# A helical minibinder against a bacterial DUF4911 protein

## The starting design

The target is a bacterial DUF4911 domain-containing protein, possibly a single domain of it, and the binder has 94 residues.

Target: MRYEIRLEGHLGDDWADWFGGLVLVQEGEGTTRLICSVADQAALFGILKKVRDLGMPLLSLVRVHDR

Starting binder: SPEEEALRALQEMPLREVYEIIKGALERLAEENGSEQARDMLEWVEDWLEKLEREAEEAEAGEGISREEAEADRNYFIEVSFRLLVKLEEEAAS

Co-folded model of the target and the binder:
């Protein structure tokens, strides 16, 4: 399953390892996008709990649907 | 602010009752506004409710994670779900 998480604030690429190696994209307007491939919803919540620990506001959580 | 007051109130309610409130709002967004994001959100809020209920039962039995960890997970689930719901409702109203 693939998700995109948008956070308010800048988060440098160095933080990718802290999340367990997901992809970070700086979107320029003070927003960081996390691109996540997870096996299940428990893994997704683990990533969200790390976002909580950073204190960065969660702006969106969107599932990426492939055909 | 009214939003923060609502969040605090939700976090003091039984988890099943909070879930029903959030689920009902998401169902309206999916049906009345055609929100695909609301449909996607309905799936993971249900899965998370089931996980959180098991965590709470295990914590009460002295198994699994601690009561404190279970409560922290519960409160965070409510916060995330509430804030995402508010954003979806604002988008539907604009």
């Amino acid at each position: 399953m693939r998700y995109e998480i948008r956070l308010e604030g800048h988060l440098g690429d160095d933080w990718a390892d802290w999340f367990g190696g997901l992809v970070l994209v700086q979107e320029g307007e003070g927003t960081t996008r996390l691109i996540c491939s997870v096996a299940d919803q428990a893994a997704l919540f683990g990533i969200l709990k790390k976002v909580r620990d950073l204190g960065m506001p969660l702006l969106s959580l969107v599932r990426v649907h492939d055909r | 602010s009214p939003e923060e007051e609502a969040l605090r109130a939700l976090q003091e309610m039984p988890l099943r009752e909070v879930y029903e409130i959030i689920k009902g709002a998401l169902e309206r967004l999916a049906e009345e506004n055609g929100s695909e994001q609301a449909r996607d959100m309905l799936e993971w809020v249900e899965d998370w409710l089931e996980k959180l209920e098991r965590e709470a039962e295990e914590a009460e039995a002295g198994e699994g994670i601690s009561r404190e960890e279970a409560e922290a997970d519960r409160n965070y689930f409510i916060e995330v779900s509430f804030r995402l719901l508010v954003k979806l409702e604002e988008e539907a109203a604009s």

The binder engages through its third and fourth helices. From helix 3, W44, D47 and W48 gather around target Q41, while D40 and E43 reach target R63. From helix 4, D73, Y76 and F77 face the target helix bearing F45, L48, K49 and R52, and V80 and L84 meet target L58, S60 and L61.

All structures and outcomes here are computed, and no experiment backs them. Each design is built on the best one so far, the current lead, and compared with it.

## The target helix and neighboring strand

W48R replaces a binder tryptophan that lies against target Q41 and F45 and hydrogen-bonds to the Q41 backbone. Predicted binding deteriorates versus the current lead, still the starting design. No reliable pose emerges, probably because a flexible, charged chain substitutes poorly for a ring beside F45.

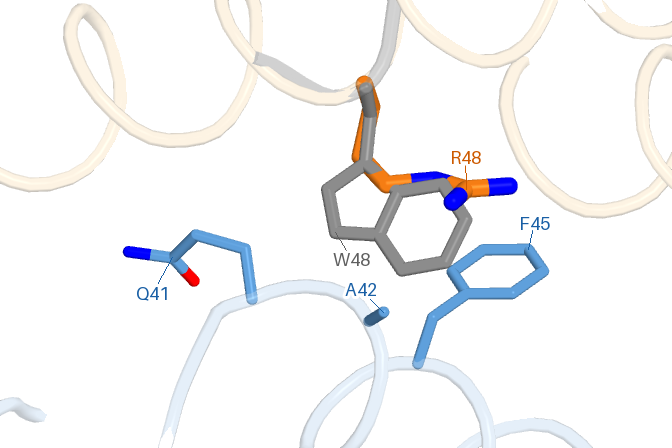
W48R overlaid on the earlier pose near target Q41, A42 and F45, with the old side chain gray, the new one orange and target residues blue. These views use one predicted model apiece and draw its polar contacts as dashes; the text counts only contacts that most of the models share.

Y76F+L84K alters both ends of the helix 4 contact. Binder Y76 touches target L48, K49 and R52 and hydrogen-bonds to the L48 backbone, while L84 rests on target S60 and L61. Predicted binding strength seems lower than for the current lead, and the placement is uncertain. Either the missing hydroxyl or the new charge could be responsible.

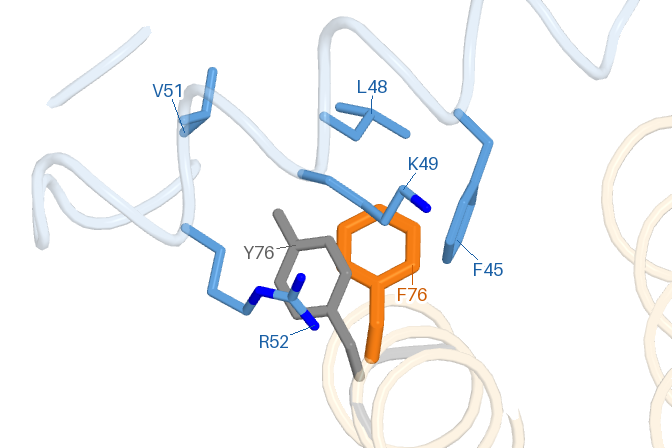
Y76F overlaid on the earlier pose, with target L48, K49 and R52.

Y76V+L84E replaces the same two residues, this time with a small branched side chain and an acid. The variant is predicted to perform worse than the current lead, again without a dependable pose. Position 84 may dislike charge of either sign, but the accompanying tyrosine changes prevent a firm conclusion.

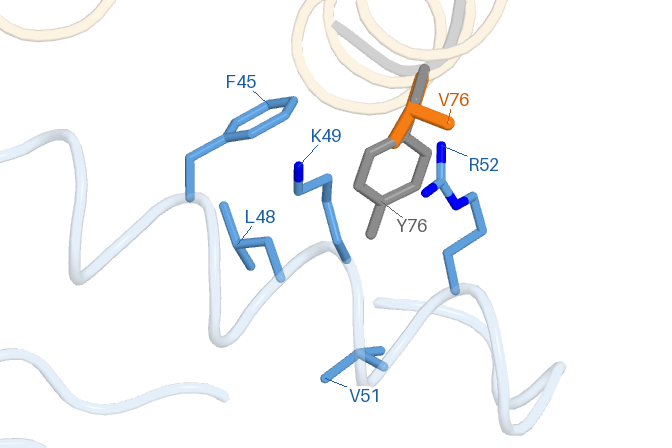
Y76V overlaid on the earlier pose, with target L48, K49 and R52.

K51I+V80M changes a binder lysine with no lasting target contact and a valine that touches target L58. The binder bearing both outperforms the current lead in the prediction and takes its place. I51 meets target A42, and M80 spans target L48 and L58. Binder W44 also gains target Y3, while W48 gains target L61 and a hydrogen bond to Q41. Broader nonpolar coverage is the likely benefit, though neither change can be credited separately.

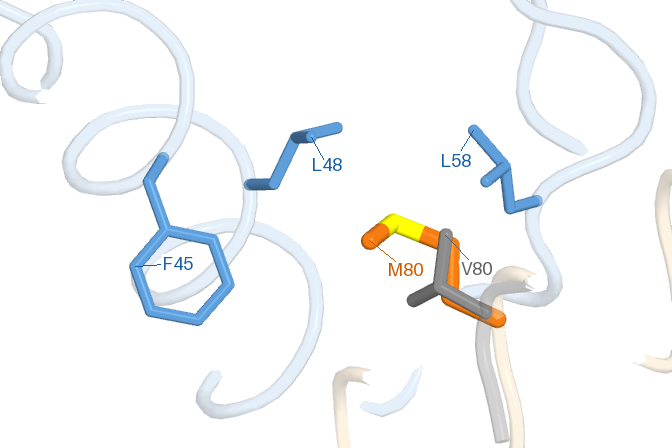
V80M with target F45, L48 and L58.

I51V+Y76F shortens the isoleucine beside target A42 and removes the hydroxyl from the tyrosine, which touches target L48 and R52 and bonds to the L48 backbone. With these changes, modelled binding is likely to be poorer. The pose is unresolved, so shorter reach and a lost hydrogen bond both remain possible causes.

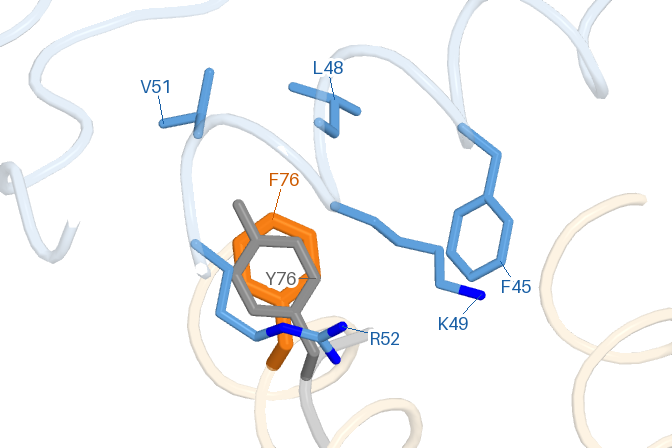
Y76F with target L48, K49 and R52.

I51T+Y76K puts a polar residue at the same A42 contact and a lysine in place of the ring against target L48 and R52. Predicted binding deteriorates sharply, with no trustworthy placement. Both changes reduce nonpolar surface, and the lysine may also be repelled by target K49 and R52.

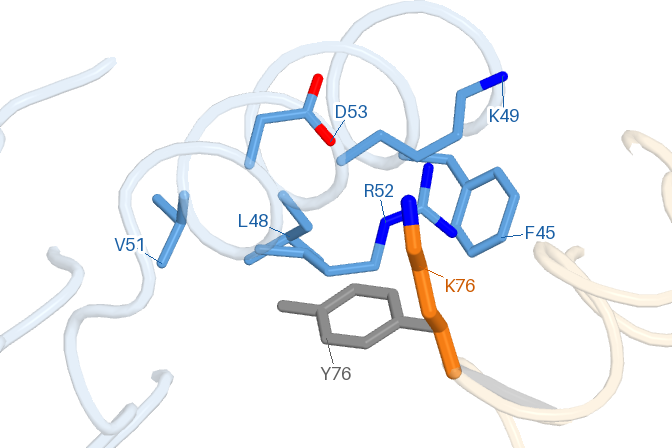
Y76K overlaid on the earlier pose, with target L48, K49, R52 and D53.

L84F enlarges the binder leucine that now touches target L58, S60 and L61. Computed binding strength seems lower than for the current lead. Phenylalanine keeps those partners, but binder W48 loses target L61 and binder K87 stops resting on target L59. The ring may disturb its neighbors, suggesting that shape matters here as well as hydrophobicity.

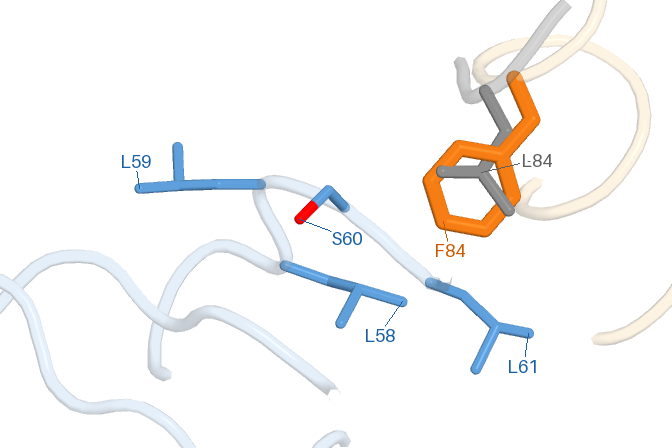
L84F with target L58, L59, S60 and L61.

## Around target K49, R52 and L58

D73R reverses the charge of a binder aspartate that contacts target F45 and K49 and forms salt bridges with K49 and R52. The variant is predicted to perform far worse than the current lead and has no reliable pose. Arginine cannot make those bridges and would probably be repelled by both basic residues.

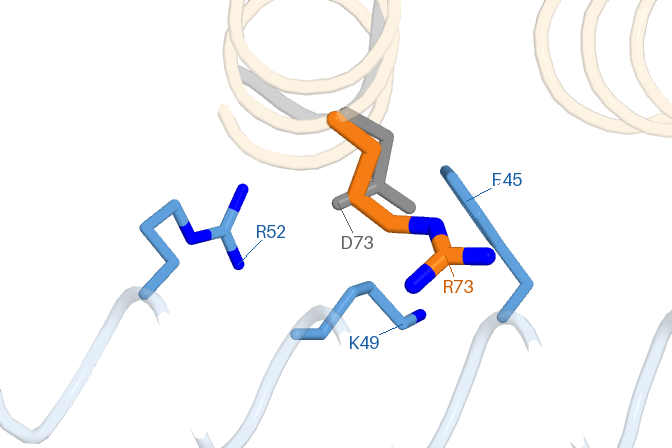
D73R overlaid on the earlier pose, with target F45, K49 and R52.

M80R replaces the binder methionine lying between target L48 and L58. The binder bearing it underperforms the current lead by a wide predicted margin, and its placement is uncertain. Burying a charge between leucines is probably costly, whereas valine and methionine both offer them nonpolar surface.

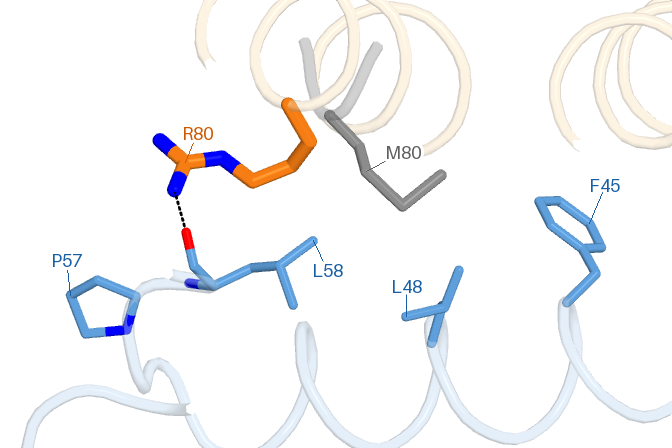
M80R with target F45, L48, P57 and L58.

A72R lengthens a binder residue whose only contact is a backbone hydrogen bond to target R52. With this change, modelled binding is likely to be much better, and the design becomes the current lead. R72 keeps that bond, lies along R52 and forms a salt bridge with target D53, which apparently outweighs having like charges close together. Elsewhere, binder W44 trades target Q41 for V62 and R63, F77 gains target L48, W48 loses target L44, and Y76 loses its hydrogen bond to the target backbone.

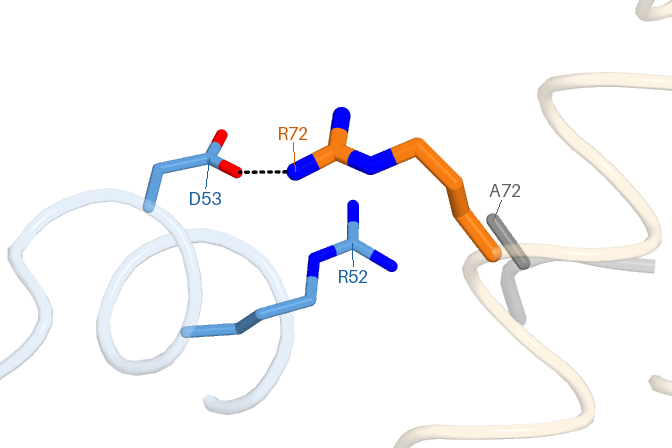
A72R with target R52 and D53.

## The aromatic contacts and their rim

F77Y adds a hydroxyl to the binder ring that sits against target F45 and L48. Predicted binding deteriorates versus the current lead. The tyrosine holds no steady contact, and binder W44 loses target Y3, V62 and R63, although W48 gains contact with target Q41 and D40 with target H65. The hydroxyl probably fits poorly in this nonpolar spot.

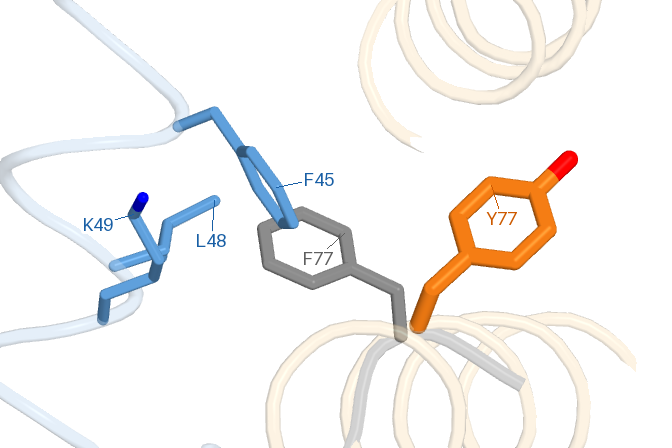
F77Y with target F45, L48 and K49.

K87Y replaces a binder lysine that hydrogen-bonds to the backbone of target L59. Predicted binding strength seems about level with the current lead, which keeps its lysine. The tyrosine finds no lasting partner, so that hydrogen bond appears to contribute little.

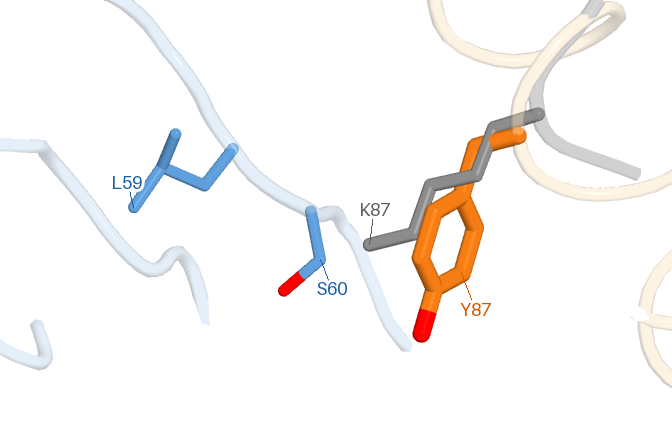
K87Y with target L59 and S60.

W48Y+Y76V changes two binder aromatics. W48 hydrogen-bonds to target Q41 and touches F45, L48 and L61, while Y76 lies against target L48 and R52. The variant is predicted to perform far worse than the current lead, with no dependable pose. A hydroxyl in nonpolar surroundings at 48, the missing ring at 76, or both could explain this.

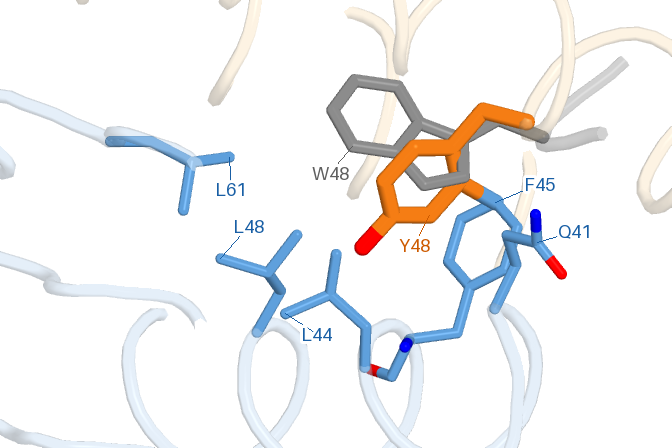
W48Y with target Q41, L44, F45, L48 and L61.

D73Y puts a neutral ring in place of the aspartate that bridges to target K49 and R52. The binder bearing it greatly underperforms the current lead in the prediction and cannot be placed reliably. Since arginine also fares badly here, the loss of the acid is the likely common cause.

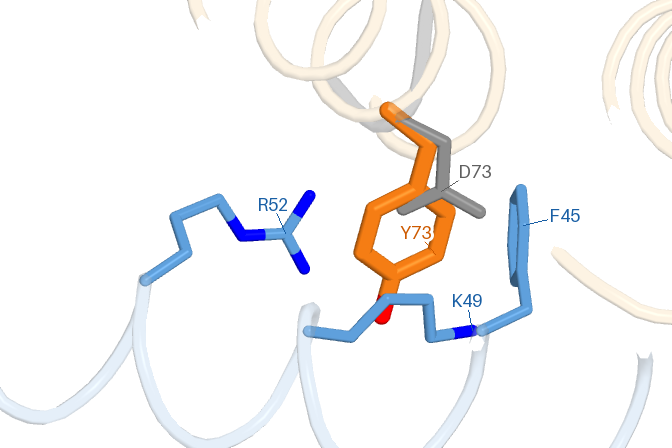
D73Y overlaid on the earlier pose, with target F45, K49 and R52.

W48F shrinks the binder ring touching target F45, L48 and L61 and removes the nitrogen available to bond with Q41. With this change, modelled binding is likely to be better, and the design becomes the current lead. F48 nestles among target Q41, L44, F45 and L48. Binder W44 returns from target V62 and R63 to Q41, D40 gains target H65, F77 gains target K49, and Y76 loses target L48. A compact, nonpolar ring seems to fit well enough to make the hydrogen bond dispensable.

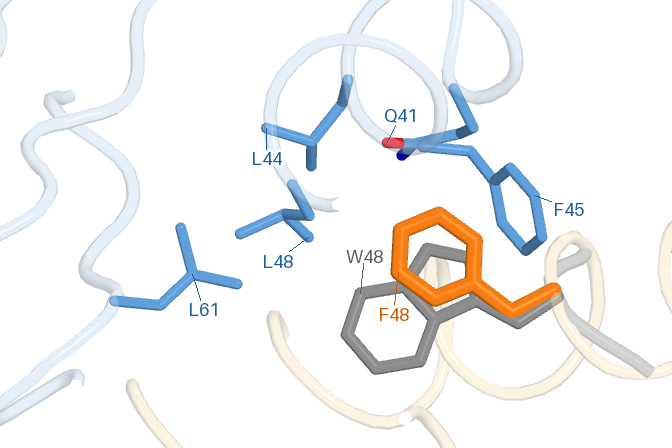
W48F with target Q41, L44, F45, L48 and L61.

W44V+Y76F changes the binder tryptophan against target Q41 and L61 and the tyrosine now touching only target R52. Predicted binding deteriorates versus the current lead. V44 meets target Y3 and L44, and F76 spreads across target F45, L48, K49 and R52, but binder F77 loses target F45 and L48, and E55 loses F45. The new ring may displace its neighbor, or valine may cover too little surface; the two effects cannot be separated.

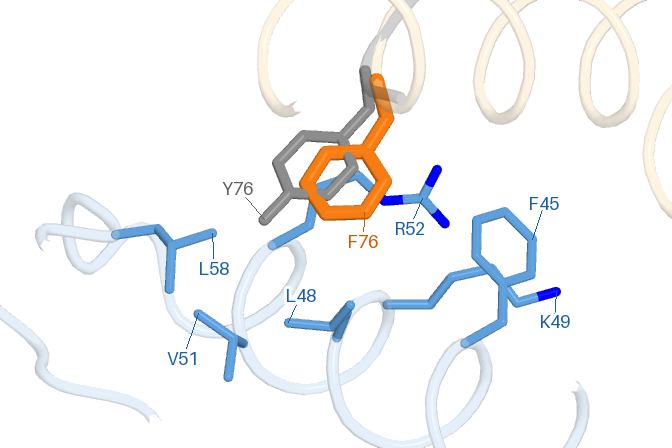
Y76F with target F45, L48, K49, R52 and L58.

## The assembled interface

The best design overall carries W48F+K51I+A72R+V80M. Its interface is modelled with confidence, and its predicted binding is far better than that of the starting design.

Final binder: SPEEEALRALQEMPLREVYEIIKGALERLAEENGSEQARDMLEWVEDFLEILEREAEEAEAGEGISREEAERDRNYFIEMSFRLLVKLEEEAAS

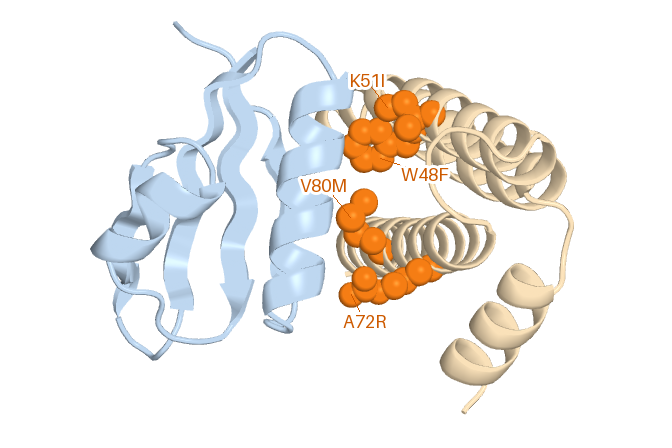
The final complex, with the target pale blue, the binder pale orange and side chains that differ from the start as orange spheres.

The predictions favor a nonpolar center over target A42, L44, F45, L48 and L58. On the binder, that means phenylalanines at 48 and 77, isoleucine at 51 and methionine at 80, the last two supported as a pair. Leucine is preferred to phenylalanine at 84. W44 and Y76 are worth keeping, although neither is changed alone.

Beside this center, the predictions favor precisely placed charges: aspartate at binder 73 for target K49 and R52, and arginine at 72 for target D53. Binder D40 and E43 meet target H65 and R63 but remain untested, and position 87 appears tolerant. The changes the predictions most clearly disfavor are arginine at 48 or 80, an added hydroxyl at 77, and loss of the acid at 73.